# Redesigning an antibody Fv against a phage minor tail protein

Target sequence: MGYTYTDFAGLRVPDENAADDVPADLSFLAEQLDTALVLKATTVADRDSKFYDAPSGVICVVRATPSGTVSGVYIKTGNEGTATWGTLWEPPSALELTQITLNDQFTTRGTPTYDPGVYREPGGIFAQMSGAIVRVDGGQIASSSVIGYLPSGFLPLRPANDFAVAITSSSTYTTSEPKVSLSGDGTITYYGTPTNWVGFDSIRYFLAQS

Starting binder: VH: QVQLQESGPGLVKPSETLSLTCTVSGFSISEDDSHWVRQAPGKGLEWLGVIDFGGREHYNTPFTSRLTISVDTSKNQFSLKLSSVTAADTAVYYCARQDYKNNWHWGQGTLVTVSS VL: EIVLTQSPDFQSVTPKEKVTITCRASQSVKKRLHWYQQKPDQSPKLLIKHASYLLSGIPSRFSGSGSGTDFTLTINSLEAEDAATYYCQQAYSYVITFGQGTKLEIK

Folding the sequences together gives this model.
């Protein structure tokens, strides 16, 4: 008696029969809003510090200035007294190629456009490989050749991953499909008919979560 | 056997466009990188640019605004156009193909003189 | 731009002696460094690719070594026909560059 409630957030509002206590009503309204608003911080460190004691479920937008670019949107997944947050959204970063470590027998096919490497996709769940390799001695790449290793931080989620890959044309093509295997330790291995070059552009895989 | 042959005018007037064609015989250029390199009289080699097997172009920095390299795989040819030439562009021009093994195969070169 | 600096610029050499030419890159080119020979009025001829891989048909007296920034072309027992200008080339970056050249002459 003396209160109504808003339709969406259920905020308590004094009606015409409520006691005349403006400071109490304003304080109550402010407390209701304190965990219902989208919160703001200037950095991730600022978010963690300011909202350490906020309940799980609050949402925070991070940007350095009010007119600046949003650097992320987060939801608190931890309870009061934690700095545990999940990412709802971050702007796409410029993709940077992280080069794989090639065994000494291999080098890039052609221009640096085809440098063998891996990109981390936005969201941090997937990685995408790119590029192509040849042998430094001009020979063919044999089946079971260890090509090289994925960089630190780019290990696959699963311990065994196989991908169909592009290779050079051959008039003696066998029934075996050319593939590249990525092992859980990051080892990159070619399987298939001996070939002059191997391309990696088809390879997109789940990253191991730390 | 001659695998690459440069062709085009040996004399070009200042401010005009230098245009050369490289004709490749005996090998398809569709999986090769196609390069142009020049050498001023008495000087060293200067790489001009490439069109790679995927059709991407890369040019040496001083030439990005006036150099175009193109390929015609149906004729097995690639071409160079260098606009707004000066006497400093007088050189022997070489075409070269880079095969998938990273071997470079050069043409004989053609002297282009820029003079009024 | 990756600058390649050769040393020496010029060398007069007695036949049958060992010749060493160096190439220093301004930054690492790993093993994507190649050596060319150019005789007067001829196009360049690839001798060695990937720092150390001798091409077919090139005499075994030629060898190459190095990785990263420091590379060496060696001619073991110079022949008269080896009088030429030698260039190193890097193909590591999008912009390919050559060294300034080393001219070898026979004494």
């Amino acid at each position: 008696m003396g209160y109504t409630y808003t339709d969406f957030a259920g905020l308590r509002v004094p009606d015409e029969n409520a006691a005349d206590d403006v400071p109490a009503d304003l304080s109550f309204l402010a407390e209701q809003l304190d965990t219902a608003l989208v919160l703001k911080a200037t950095t991730v460190a600022d978010r963690d510090s300011k909202f350490y004691d906020a309940p799980s479920g609050v949402i925070c937008v991070v940007r350095a200035t009010p007119s600046g670019t949003v650097s992320g949107v987060y939801i608190k997944t931890g309870n009061e007294g934690t700095a545990t947050w999940g990412t709802l959204w971050e702007p796409p970063s410029a993709l940077e190629l992280t080069q794989i470590t090639l065994n000494d027998q291999f080098t890039t096919r052609g221009t640096p456009t085809y440098d063998p490497g891996v990109y981390r996709e936005p969201g941090g769940i997937f990685a995408q490989m790119s590029g192509a390799i040849v042998r430094v001695d001009g020979g063919q790449i044999a089946s079971s050749s260890v090509i090289g290793y994925l960089p630190s931080g780019f290990l696959p989620l699963r311990p065994a991953n196989d991908f169909a890959v592009a290779i050079t044309s051959s008039s003696t093509y066998t029934t075996s499909e050319p593939k590249v295997s990525l092992s859980g330790d990051g080892t990159i291995t070619y399987y298939g008919t001996p070939t002059n070059w191997v391309g990696f552009d088809s390879i997109r895989y789940f990253l191991a979560q730390s | 056997q001659v695998q690459l042959q440069e062709s085009g005018p040996g004399l070009v007037k200042p401010s005009e466009t230098l245009s050369l064609t490289c004709t490749v015989s005996g090998f398809s250029i569709s999986e090769d990188d196609s390069h142009w390199v020049r050498q001023a009289p008495g000087k060293g080699l200067e790489w001009l640019g490439v069109i790679d097997f995927g059709g991407r172009e890369h040019y040496n920095t001083p030439f990005t605004s006036r150099l175009t390299i193109s390929v015609d795989t149906s004729k097995n040819q690639f071409s160079l156009k260098l606009s707004s030439v000066t006497a400093a562009d007088t050189a022997v021009y070489y075409c070269a193909r880079q095969d998938y093994k990273n071997n470079w195969h050069w043409g004989q070169g053609t002297l282009v003189t820029v003079s009024s | 731009e990756i600058v390649l600096t050769q040393s020496p610029d010029f060398q007069s050499v007695t036949p049958k002696e060992k010749v060493t030419i160096t190439c220093r890159a301004s930054q690492s080119v790993k093993k994507r460094l190649h050596w060319y020979q150019q005789k007067p009025d001829q196009s360049p001829k690839l001798l060695i690719k990937h720092a150390s891989y001798l091409l077919s048909g090139i005499p075994s007296r030629f060898s190459g070594s190095g990785s990263g920034t420091d590379f060496t072309l060696t001619i073991n027992s110079l022949e008269a026909e080896d009088a030429a200008t030698y260039y190193c080339q890097q193909a590591y970056s999008y912009v390919i560059t050559f060294g300034q050249g080393t001219k070898l002459e026979i004494k």

The target was a minor tail protein, possibly just one domain of it, from an unclassified member of the Caudoviricetes. The binder was an antibody Fv, whose heavy and light chain residues are prefixed H: and L: here, while target residues have no prefix. Numbering runs sequentially along each chain and follows no antibody scheme. Every structure and outcome below was computed, and none was measured in an assay.

The site centred on a target loop running from R109 to Y114. In the starting model, H:E31 formed a salt bridge with R109, H:D52 and H:H58 made hydrogen bonds to the loop, and H:F53, H:R56 and L:Y94 rested against it. L:R32 reached T108, G110 and D115. On neighbouring loops, L:H50 and L:Y53 lay against V136, H:K101 against G138, and H:Y100 against N196.

Mutant 1. The H:D33Q + H:D52Y + L:H50I variant was predicted to bind the target far worse than the starting design. H:D52 had hydrogen bonded to T111 and Y114, H:D33 had grazed G110 and T111, and L:H50 had leaned on V136. Tyrosine may have been too bulky for the aspartate's place beside the loop, but the mutant could not be placed reliably on the target, and no single substitution could be blamed. The starting design remained the running best.

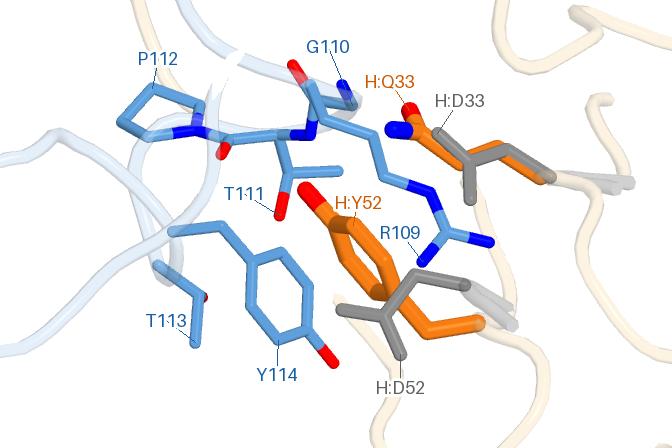
H:D52Y and H:D33Q are laid onto the earlier design's pose beside target residues R109 to Y114, with old side chains in gray, new ones in orange and the target's residues in blue. The close-ups each come from a single predicted structure, whose polar contacts are dashed; the text follows the consensus of the predictions, so the two can differ.

Mutant 2. The H:H58L + L:R32L + L:H50Y change decreased the binder's predicted affinity and was dropped. The leucines replaced side chains with polar jobs: H:H58 had hydrogen bonded to T113, and L:R32 had bonded to the G110 backbone while pairing with the charge of D115. A leucine side chain can do neither job, which plausibly contributed. With no dependable model of the complex, the effect of the tyrosine near V136 stayed unknown.

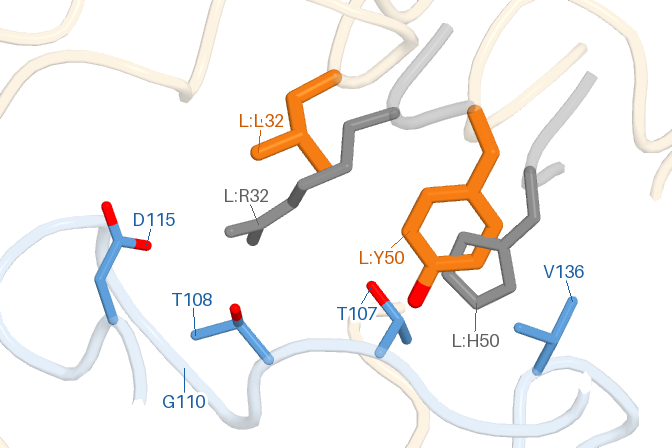
L:R32L and L:H50Y are shown with target residues T107, T108, G110, D115 and V136.

Mutant 3. The H:Y100E variant was modelled as a far stronger binder than the running best. The tyrosine had engaged only N196, through packing and a hydrogen bond. Glutamate kept both interactions, added hydrogen bonds to T168 and W197, and also lay against W197. A carboxylate can accept hydrogen bonds from several directions, which probably suited this cluster of polar groups. Elsewhere, H:K101 shifted its packing from G138 to N196, while L:R32 and L:Y53 gained bonds to the backbones of T108 and D137, respectively. The L:K30 bond to Q99 and the L:R32 salt bridge were lost. This mutant became the running best.

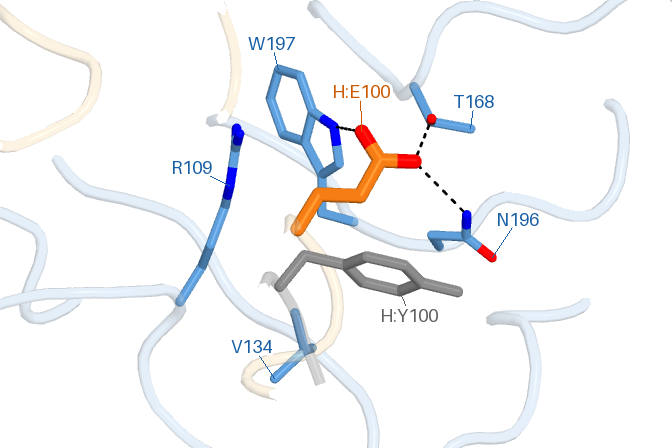
H:Y100E is shown with target residues R109, V134, T168, N196 and W197.

Mutant 4. If tested, H:E100Y + L:R32Y + L:S93Y would be expected to come out far behind the running best. It removed the glutamate that bonded to T168, N196 and W197, along with the arginine that held the T108 and G110 backbone. L:S93 had only brushed P112. No trustworthy pose emerged. Undoing the previous gain was a likely cause, although the light chain tyrosines may have added to the loss.

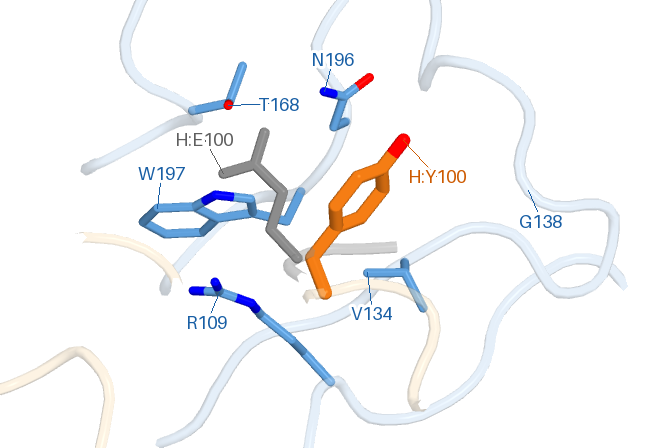
H:E100Y is shown among target residues including T168, N196 and W197.

Mutant 5. Following L:A91L, the binder was predicted to hold the target about as tightly as the running best. The alanine had made no consistent contact, and the longer leucine only just reached P112. The added hydrophobic surface apparently met too little of the target to matter, and alanine stayed.

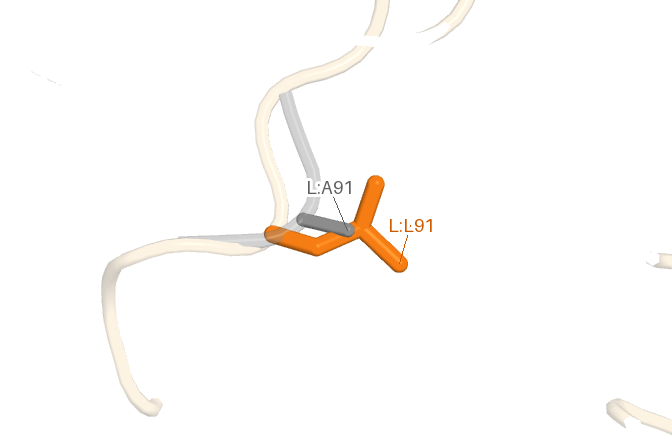
L:A91L is shown with no target residue near enough to be drawn.

Mutant 6. Against the target, H:K101F performed worse than the running best in the prediction. Lysine had hydrogen bonded to the G138 backbone and rested on N196. Phenylalanine touched both residues, but its ring could not supply the bond. L:R32 also lost its bond to the T108 backbone while regaining the D115 salt bridge, and L:Y53 lost contact with G138. In this setting, the new packing seemingly did not repay those losses.

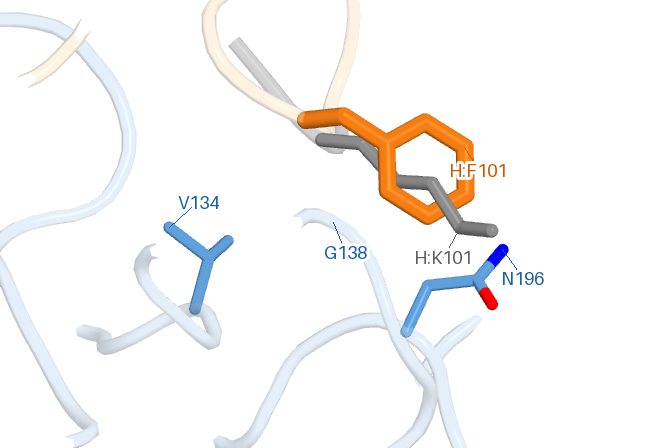
H:K101F is shown with target residues V134, G138 and N196.

Mutant 7. For H:D52E + L:R32Y + L:Y53D, the computed verdict was much weaker binding. Each replaced residue had made hydrogen bonds: H:D52 to T111, L:R32 to the T108 and G110 backbone, and L:Y53 to the D137 backbone. Disturbing both chains' contacts at once may have been too much, but the modelled complex was too uncertain to show what the new side chains did. The running best still carried H:Y100E alone.

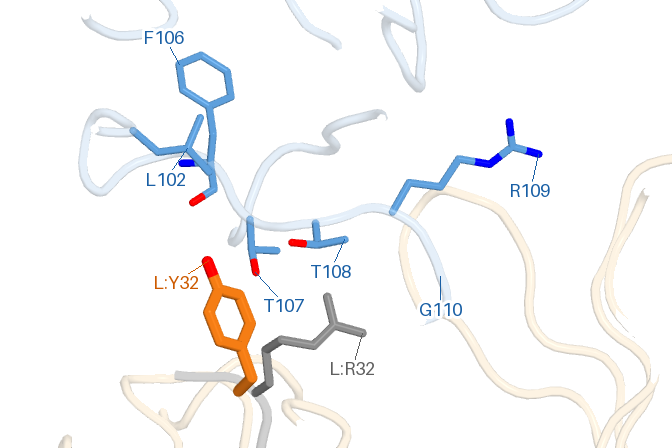
L:R32Y is laid onto the earlier design's pose near target residues L102 and F106 to G110.

Mutant 8. The H:E100L change sharply decreased predicted affinity. Leucine is roughly the size of glutamate, but its side chain cannot hydrogen bond to T168, N196 or W197, and the mutant found no convincing position on the target. Since tyrosine had also done far worse than glutamate here, the advantage probably came from the carboxylate itself, beyond any relief from removing a large ring.

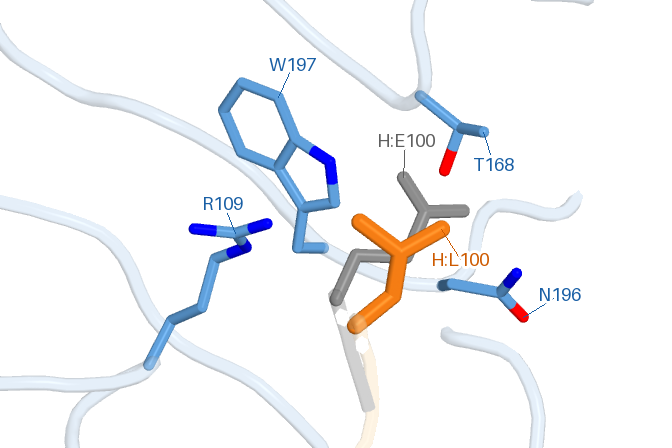
H:E100L is shown with target residues R109, T168, N196 and W197.

Mutant 9. The L:Y92H + L:Y94F + L:I96F variant was predicted to be a stronger binder than the running best. L:I96 had lacked a stable contact, whereas L:F96 settled against T111 and P112. L:F94 covered the same pair, where the tyrosine had covered P112 and T113. L:H92, like its predecessor, only skimmed P112. In the heavy chain, H:Q98 gained contact with G110 and H:D52 lost its bond to T111. Aromatic rings often stack well on proline, which offered a plausible explanation, though no substitution was tested alone. All three joined H:Y100E in the new running best.

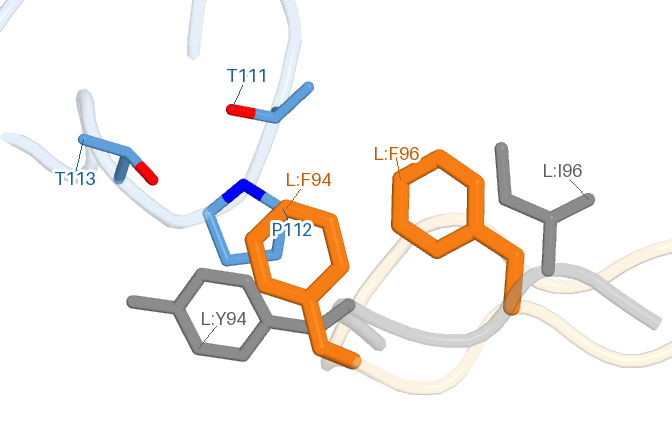
L:Y94F and L:I96F are shown with target residues T111, P112 and T113.

Mutant 10. H:D52E + H:G54D + H:K101F was expected to come out about level with the running best. H:E52 bonded to T111 and T113 in place of Y114, and H:D54 lost the backbone bond that glycine had made to Y114. H:F101 traded the lysine's hydrogen bond for packing across V134, G138 and N196. Around them, H:E100 gained a salt bridge with R109 and a backbone bond to G110, while H:E31 and H:F53 each gave up a contact with R109. Gains and losses may have cancelled, even though H:K101F alone had hurt an earlier design. None of these substitutions was kept.

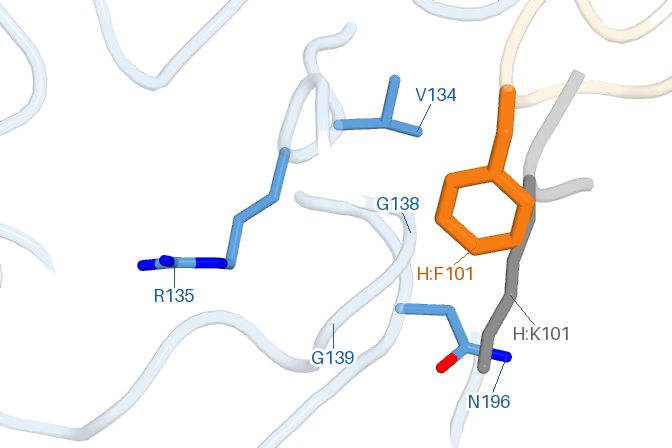
H:K101F is shown with target residues V134, R135, G138, G139 and N196.

Mutant 11. Following H:D52E alone, modelled binding was about as tight as that of the running best. Aspartate had hydrogen bonded to Y114. Glutamate, one carbon longer, bonded to T111 and T113 while still touching Y114, and the H:G54 backbone bond to Y114 disappeared. This hydroxyl-rich stretch of the target seemed able to partner either acid, and aspartate stayed.

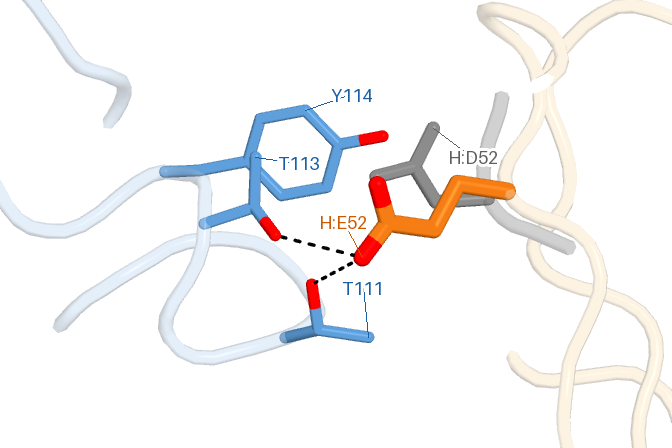
H:D52E is shown with target residues T111, T113 and Y114.

Mutant 12. In the calculation, H:V50A + H:K101R + L:F96Y performed worse against the target than the running best. Alanine gave up the valine's faint contact with T111. Arginine preserved the lysine's interactions and added a hydrogen bond to N196, while L:Y96 stayed on P112 but no longer covered T111. Thinner packing around T111 may have outweighed the new bond, although the three effects could not be separated.

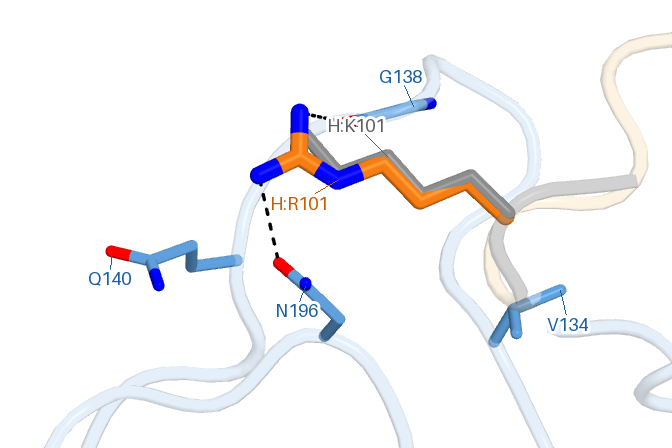
H:K101R is shown with target residues V134, G138, Q140 and N196.

Mutant 13. L:A91L, now tried alongside the light chain phenylalanines, was predicted to bind about the same as the running best. Alanine and leucine both made only glancing contact with P112, and the H:G54 bond to Y114 was lost without evident cost. As in mutant 5, the position appeared peripheral, and leucine was not carried forward.

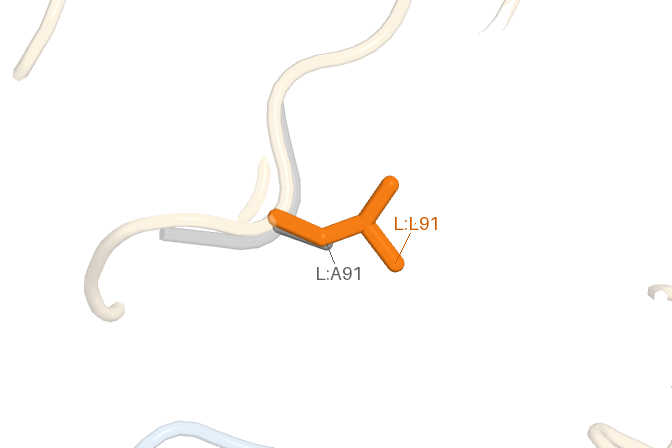
L:A91L is shown alone, with no target residue close enough to include.

Mutant 14. The H:D33L change lowered the computed affinity and was discarded. Aspartate had sat against T111, whereas leucine sat against G110. H:R56 gained a hydrogen bond to Y114 and H:Q98 gained one to the G110 backbone, but the H:E31 salt bridge with R109 and the H:G54 bond to Y114 both went. A bulkier, nonpolar side chain may have unsettled the polar fit around this loop.

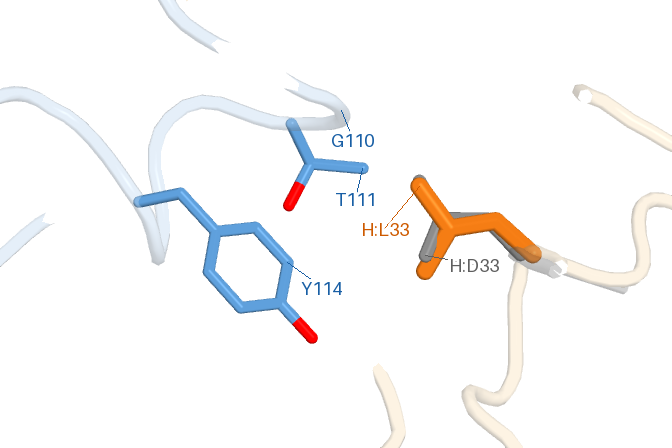
H:D33L is shown with target residues G110, T111 and Y114.

Mutant 15. The H:D52K + H:F53L + L:F96P variant was modelled as a far weaker binder than the running best. It reversed the charge of a residue bonded to Y114, removed the ring lying on R109 and Y114, and replaced the ring on T111 and P112 with a backbone-constraining proline. Any of these could have been costly, and without a credible pose their shares remained unknown.

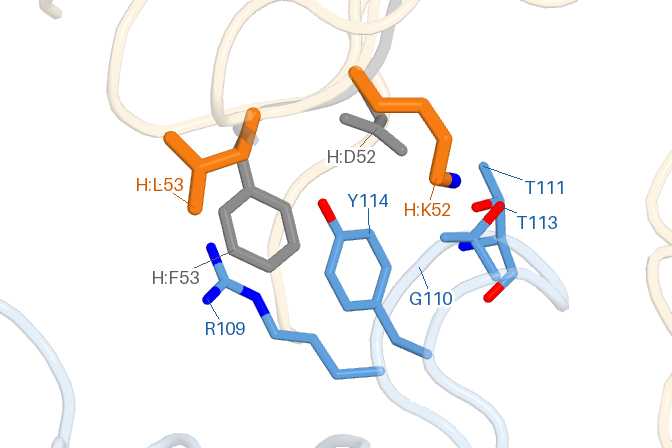
H:D52K and H:F53L are laid onto the earlier design's pose beside target residues R109, G110, T111, T113 and Y114.

The best design overall was mutant 9, carrying H:Y100E + L:Y92H + L:Y94F + L:I96F. It was predicted to bind far better than the starting design, with moderate confidence in the modelled interface.

Final binder: VH: QVQLQESGPGLVKPSETLSLTCTVSGFSISEDDSHWVRQAPGKGLEWLGVIDFGGREHYNTPFTSRLTISVDTSKNQFSLKLSSVTAADTAVYYCARQDEKNNWHWGQGTLVTVSS VL: EIVLTQSPDFQSVTPKEKVTITCRASQSVKKRLHWYQQKPDQSPKLLIKHASYLLSGIPSRFSGSGSGTDFTLTINSLEAEDAATYYCQQAHSFVFTFGQGTKLEIK

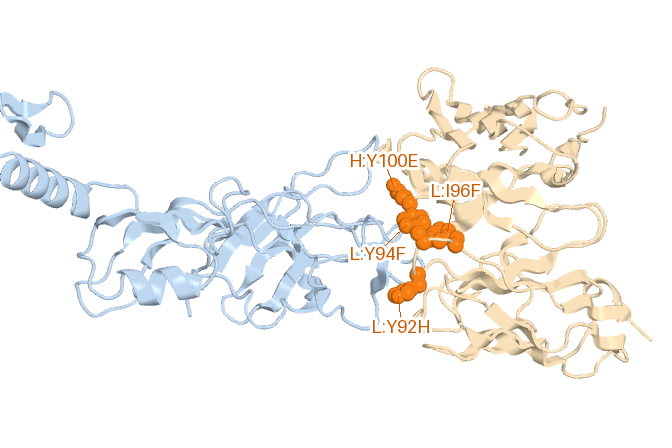
The whole final complex is shown with the target in pale blue, the binder in pale orange and the side chains that differ from the start as orange spheres.

Against this target, the predictions most clearly favored glutamate at H:100, where it hydrogen bonded to T168, N196 and W197. They also favored phenylalanines at L:94 and L:96 over T111 and P112, though that gain came as a package with L:H92. Either acid served at H:52. Lysine at H:101, bonded to the G138 backbone, was a safer choice than phenylalanine, and enlarging L:91 to leucine offered nothing.

The predictions argued against leucine or tyrosine at H:100 and leucine at H:33. More tentatively, they favored keeping L:R32 on the T108 and G110 backbone, H:F53 on R109 and Y114, H:H58 on T113, and L:H50 and L:Y53 beside V136 and D137. Every mutant that replaced one of these fared worse, as did those with tyrosine or lysine at H:52, but each carried other substitutions too. Overall, the favored binder put aromatic rings around the target's P112 and kept polar side chains where the target offered hydrogen bonds.